How can a small protein grip a surface that mixes oily patches with clusters of charge? This site on shikimate kinase from Rhodobacterales offers exposed hydrophobic side chains, a group of acids and several arginines, and covering a charged group costs energy unless something replaces the water around it. Our starting point is a three-helix minibinder of 71 residues. All structures and outcomes here are computed predictions, untested by experiment.

Target sequence: MRRSIVLVGMMGAGKSAVGAELSRRLHAPLRDTDAEIERAAAMTIPEIFARDGEAFFRARESEVLARVLGGTPAVVSTGGGAWMNPANREAVARAGVSVWLNVPLPVLWHRVRQRPGRPLLRTPDPRGTMERLLAGRAPSYALADITVPVGAGDSVEDTTLRVLDALRDRHPDLLEP

Starting binder: MSVFEKLEKKLVEAMREVKEVIDDPEDVYDMFDFIIERYSELKEKYKKAGDDKKKKEEIAKELYAFLDALL

A model of the two together, with the target as the first chain:
């Protein structure tokens, strides 16, 4: 693998599960940008916010993404908001291949509401909030190099194979030894 | 203390609560994304309301309701 594969998409899209399967099949490192932010700061994201605020968190998010992209080619799972920053999109375009896991809202909602301990369900109109979030983000997700549609019946393996097929078709040099 | 100094403290409390109740670290990061983005969205609407004090009050109430639901 010659360049990083960067997965983008909404919560519930399966970025971590698909990322793990891609990492296994490609024998490439798996990087989660939120985990890398916490590792670099030696503190949790809530602690970063408490000490330094949102603007600092977003700056660290961009800095961590650039560092991951400058290292060994990896499968990168991004925090959902990282892709909204144009500078981050440009950094990915220079150094890797972006893949949008495009999941329809009904599928995202079904996945998210099935998770245990669901504090999201206590918030006012959580499905409507996800809908507005997706609608606002979708134009930016659509700027990814590759869009992979994900349906209700697709397994992690189905989605992973579709990602691999799309990478072979559009970026054949990426997967060459 | 400004409205957003108080709201940012509630944001941090909400994220801490979410981290304590969700076992899967990846689900925690998904919830952080949801919380931060909703917070940022409403904060931007608040700033764009300008001199419309009634609209600003409504947005702040919406933020408090959102964050309080997570505690």

Each trial makes two replacements in the incumbent, the best binder so far.

Q: What do I22->W and D30->I do to binding?

A: They are predicted to impair it. In the binder's loop, tryptophan extends the contact with target P119 to G117 and R118, while position 30 in helix 2 stays against target M11. Binder V18 and V21 both lose P119, so the bulky ring may displace its neighbours.

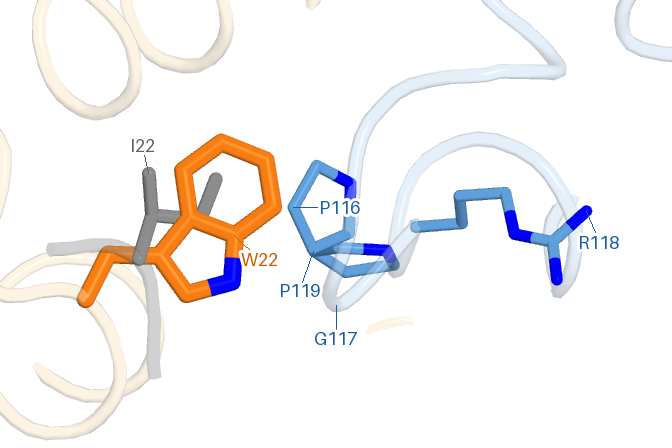
I22->W beside target G117, R118 and P119, with the old side chain gray, the new one orange and target residues blue. Dashes in these pictures mark polar contacts in a single prediction; only those that persist from model to model count as bonds in the text.

Q: Is the variant with M15->I and Y29->S a stronger or weaker binder than the incumbent?

A: Far weaker, by prediction. Position 15 in helix 1 keeps target P46 and F49. Y29 in helix 2 lies against target D32, D34, A35, E38 and I45 and hydrogen-bonds to E38, whereas serine offers only a hydrogen bond to D34. Losing the ring's broad coverage is the likelier cause.

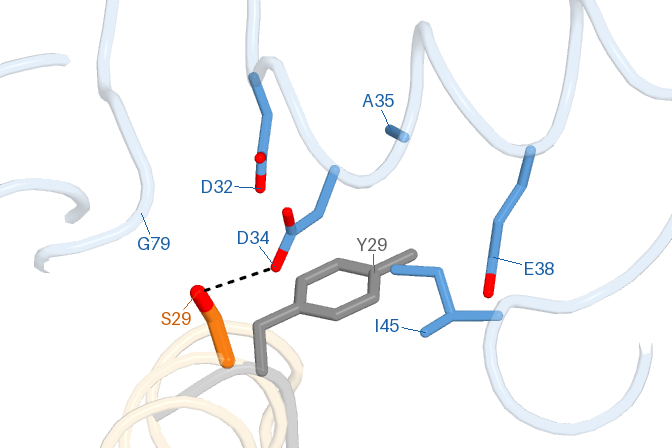
Y29->S among target D32, D34, A35, E38 and I45.

Q: Is the effect of R16->M with Y29->R enhancing, neutral or detrimental?

A: Detrimental to modelled affinity. Methionine in helix 1 firms up a glancing contact with target P46. R29 forms a salt bridge with target D32 and a hydrogen bond to S16, but gives up A35, E38 and I45. A complementary charge seems not to repay the lost packing.

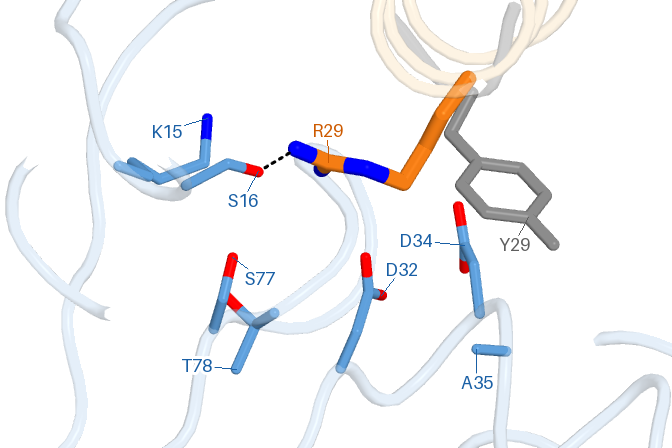
Y29->R near target S16, D32, D34 and A35.

Q: Does the variant with E26->L and D30->V lose affinity?

A: Yes, a large loss is predicted. In the incumbent, these helix 2 acids touch target S16 and M11 respectively. The variant cannot be placed reliably on the target, so there are no new contacts to explain the result.

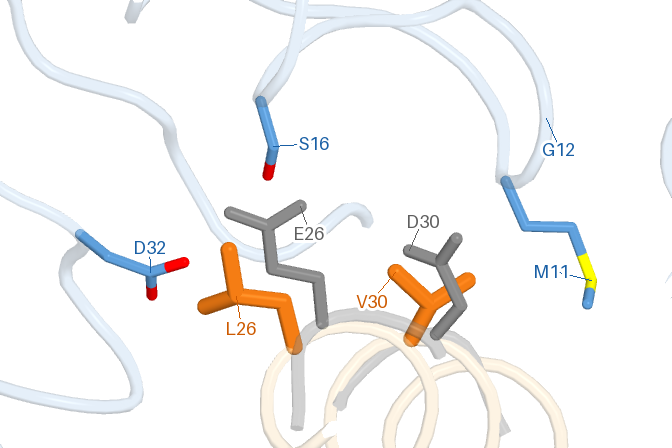
E26->L and D30->V, overlaid on the incumbent's pose, with target M11, G12, S16 and D32.

Q: Is D27->Y with E37->M predicted to improve on the incumbent?

A: No, the two are roughly equal, and the incumbent stays. In helix 2, D27 forms salt bridges with target R115 and R118, and E37 with target R58 and R137. Tyrosine instead rests on target R115 and P119, and methionine on R137. Packing apparently can stand in for these charge pairs.

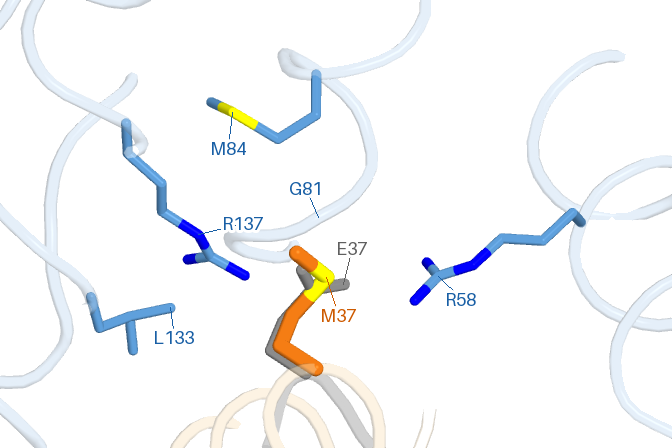
E37->M near target R58, L133 and R137.

Q: What do V21->F and F66->L do to binding?

A: They impair predicted binding severely. V21 in helix 1 ordinarily meets target P119, and F66 in helix 3 meets target T123. Enlarging one and shrinking the other may spoil the fit around this target loop, but the variant's placement is too uncertain to tell.

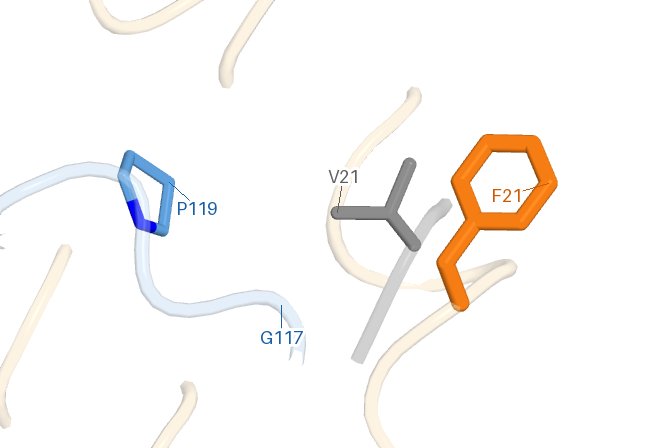
V21->F beside target G117 and P119.

Q: Do D27->W and Y29->R make a stronger or weaker binder?

A: A much weaker one, as modelled. W27 trades its salt bridges for contacts with target M11, V112, R115 and L120 and a hydrogen bond to the P116 backbone. R29 holds only target D32. Every variant lacking Y29 has fallen behind, which suggests that the tyrosine matters, although it is never replaced alone.

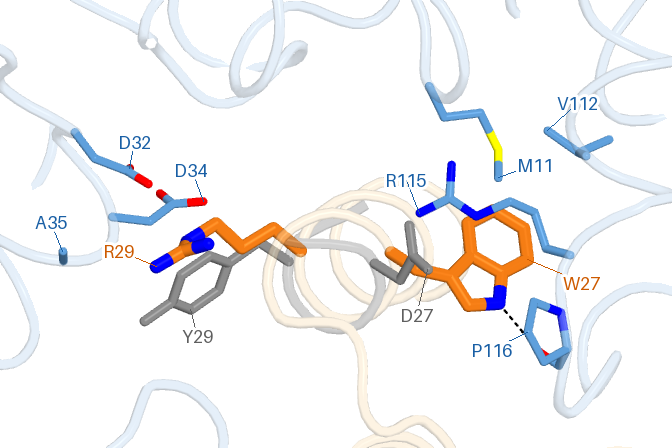
D27->W and Y29->R with target M11, D32, V112, R115 and P116.

Q: How should we classify E37->L with L70->Y: enhancing, neutral or detrimental?

A: Detrimental, the prediction says. L37 gives up its salt bridges, lies against target G80 and G81, and hydrogen-bonds through its backbone to R137. Y70 in helix 3 keeps target R122 and T123 but loses P119, as do binder V18 and V21. Uncovering that proline may be the cost.

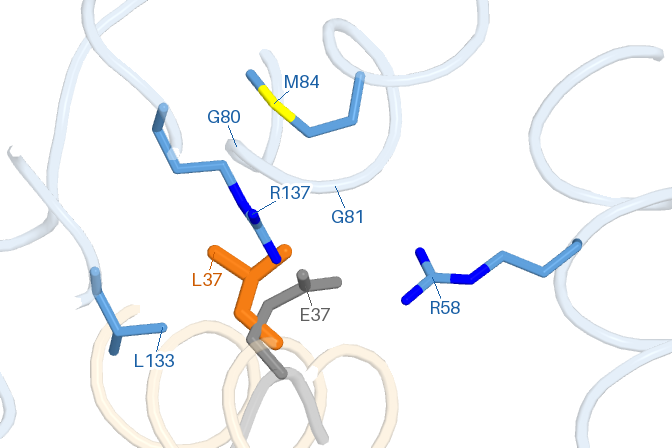
E37->L near target R58, G80, G81 and R137.

Q: Is affinity lost with R38->K and L70->K?

A: Yes, computed affinity falls. K38 in helix 2 behaves like the arginine, touching target T129 and remaining near the like charge of R132. K70 only grazes target P119 and R122, losing leucine's packing and backbone hydrogen bond, which makes it the more plausible culprit.

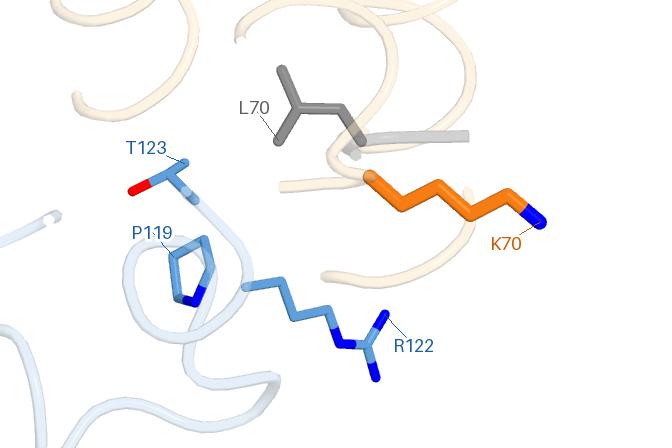
L70->K beside target P119, R122 and T123.

Q: Should we expect D30->L with E37->D to be an improvement?

A: No, it is a predicted step backward. L30 still meets target M11. The shorter acid at 37 keeps target L133 and R137 but loses R58. Binder D27 and D33 each lose a salt bridge too, and no new packing appears that might compensate.

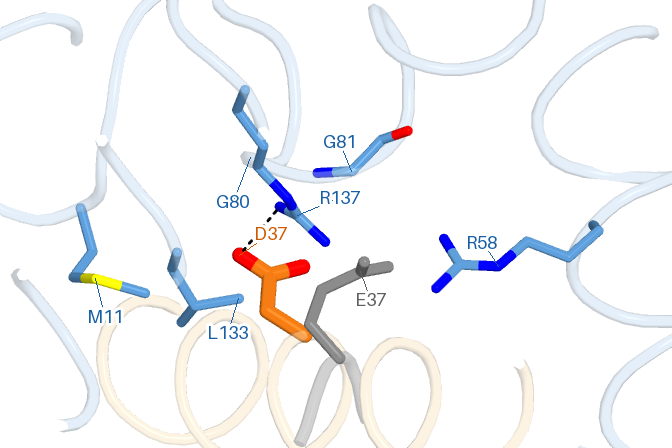
E37->D near target R58, L133 and R137.

Q: What happens to binding with F32->M and F66->T?

A: It is expected to weaken. Methionine in helix 2 keeps the ring's partners, target I45 and P46, but the small T66 scarcely reaches target T123. Thinner hydrophobic contact at either position could be responsible.

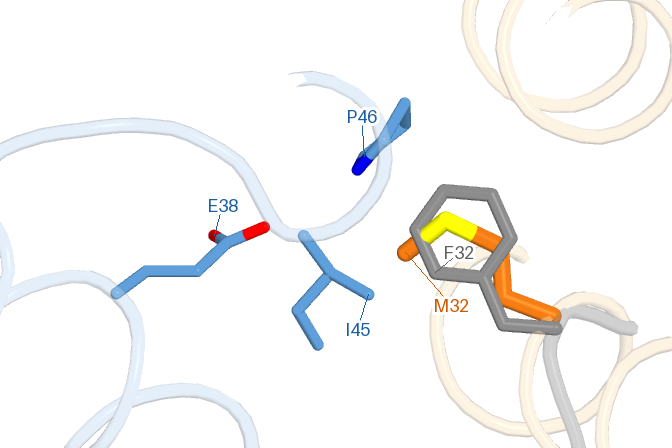
F32->M beside target E38, I45 and P46.

Q: Is the variant with F32->Y and F34->V stronger or weaker than the incumbent?

A: Stronger, by prediction, and both replacements are carried forward. Y32 keeps an aromatic ring on target I45 and P46. In helix 2, V34 retains target M11 but relinquishes L120, T129 and M130, and binder E37 loses its bridge to target R58. The contacts do not explain the gain, though a smaller residue at 34 might relieve crowding.

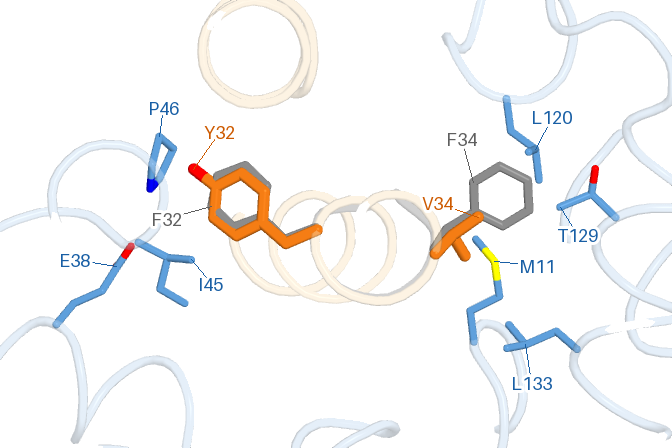
F32->Y and F34->V with target M11, I45, P46, L120 and T129.

Q: Are V34->I and I36->M together enhancing, neutral or detrimental?

A: Strongly detrimental to predicted affinity. Both helix 2 positions reach further: I34 adds target L120 to M11, and M36 adds target F57 to F49. More contact need not mean a better fit, and the added reach may keep the helix from seating well.

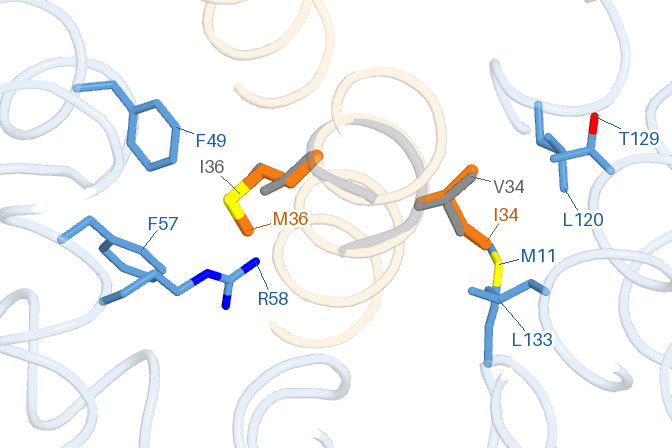
V34->I and I36->M with target M11, F49, F57 and L120.

Q: Does the variant with I36->L and S40->Y lose affinity?

A: Yes, modelled affinity drops. L36 stays on target F49. Further along helix 2, Y40 exchanges serine's hydrogen bond to target E54 for packing against E54 and F49. Binder L11 loses F49, so the new ring may compete for a surface that is already covered.

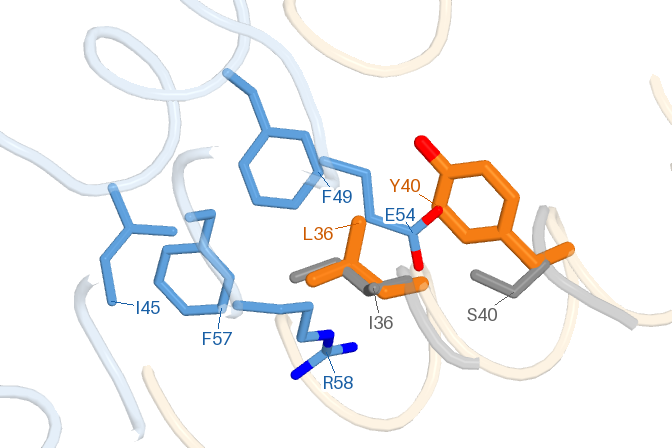
I36->L and S40->Y near target F49, E54 and F57.

Q: Is E8->Y with E37->F predicted to improve on the incumbent?

A: Yes, and this variant becomes the incumbent. E8 in helix 1 hardly reaches target G53 and E54, whereas tyrosine lies on target F49 and hydrogen-bonds to its backbone. F37 gives up the bridge to target R137 and rests on R132 and L133, while binder E41 gains a bridge to R132. Either ring could supply the benefit, since both find nonpolar surface, which even arginine offers along its stem.

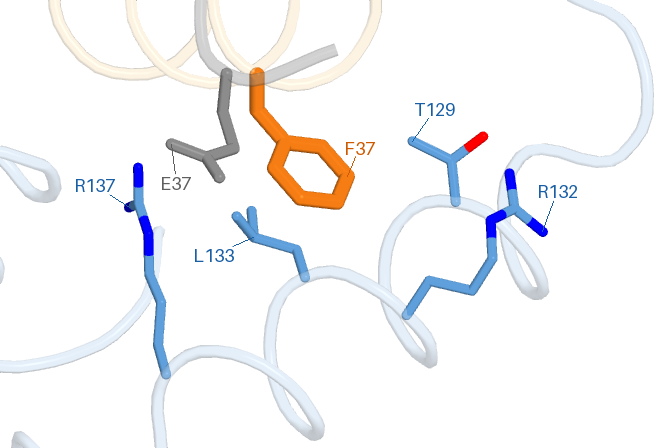
E37->F among target T129, R132, L133 and R137.

Q: What do Y8->N and Y32->M do to binding?

A: They impair it in the prediction. N8 loses target F49 and finds no lasting partner. M32 still touches target I45 and P46, but binder R16 loses its salt bridge to target E47. The result fits a preference for rings at these positions without separating their contributions.

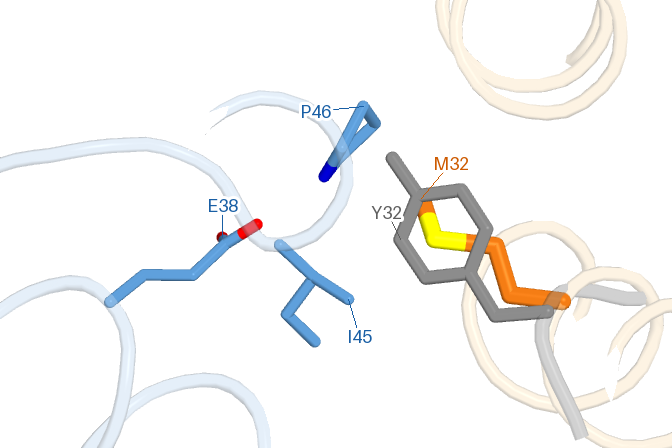
Y32->M beside target E38, I45 and P46.

The best design overall carries E8->Y, F32->Y, F34->V and E37->F. It is predicted to bind far better than the start, with a confidently modelled interface.

Final binder: MSVFEKLYKKLVEAMREVKEVIDDPEDVYDMYDVIIFRYSELKEKYKKAGDDKKKKEEIAKELYAFLDALL

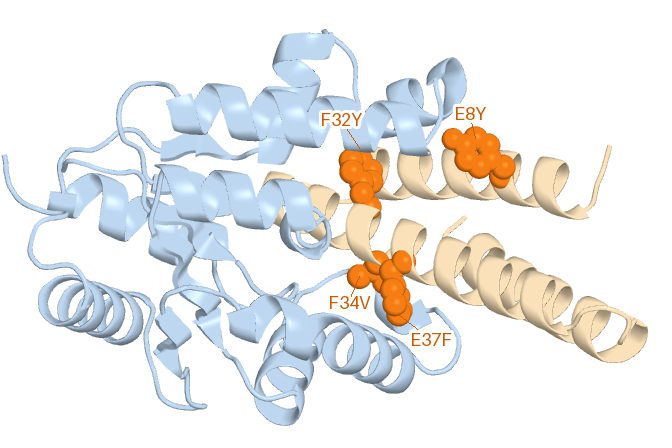
The whole final complex, with the target pale blue, the binder pale orange and side chains that differ from the start as orange spheres.

What, then, does this target want? The predictions favor hydrophobic cover for target I45, P46 and F49, supplied by binder Y8, L11, V12, M15, Y32 and I36. They favor tyrosine at binder 29, combining broad packing with a hydrogen bond among the target's acids, and nonpolar side chains at binder 18, 22, 66 and 70 around target P119 and T123. A compact valine suits binder 34, and an aromatic ring suits 37. Binder R16, D27, D33 and E41 pair with target E47, R115, R137 and R132 respectively.

Because the replacements come in pairs, each single preference is an inference. With that caution, the predictions argue against serine or arginine at binder 29, smaller residues at 66, lysine or tyrosine at 70, and hydrophobic replacements for D30. They also discourage large rings at binder 21, 22 and 40, where added bulk may disturb the packing already in place.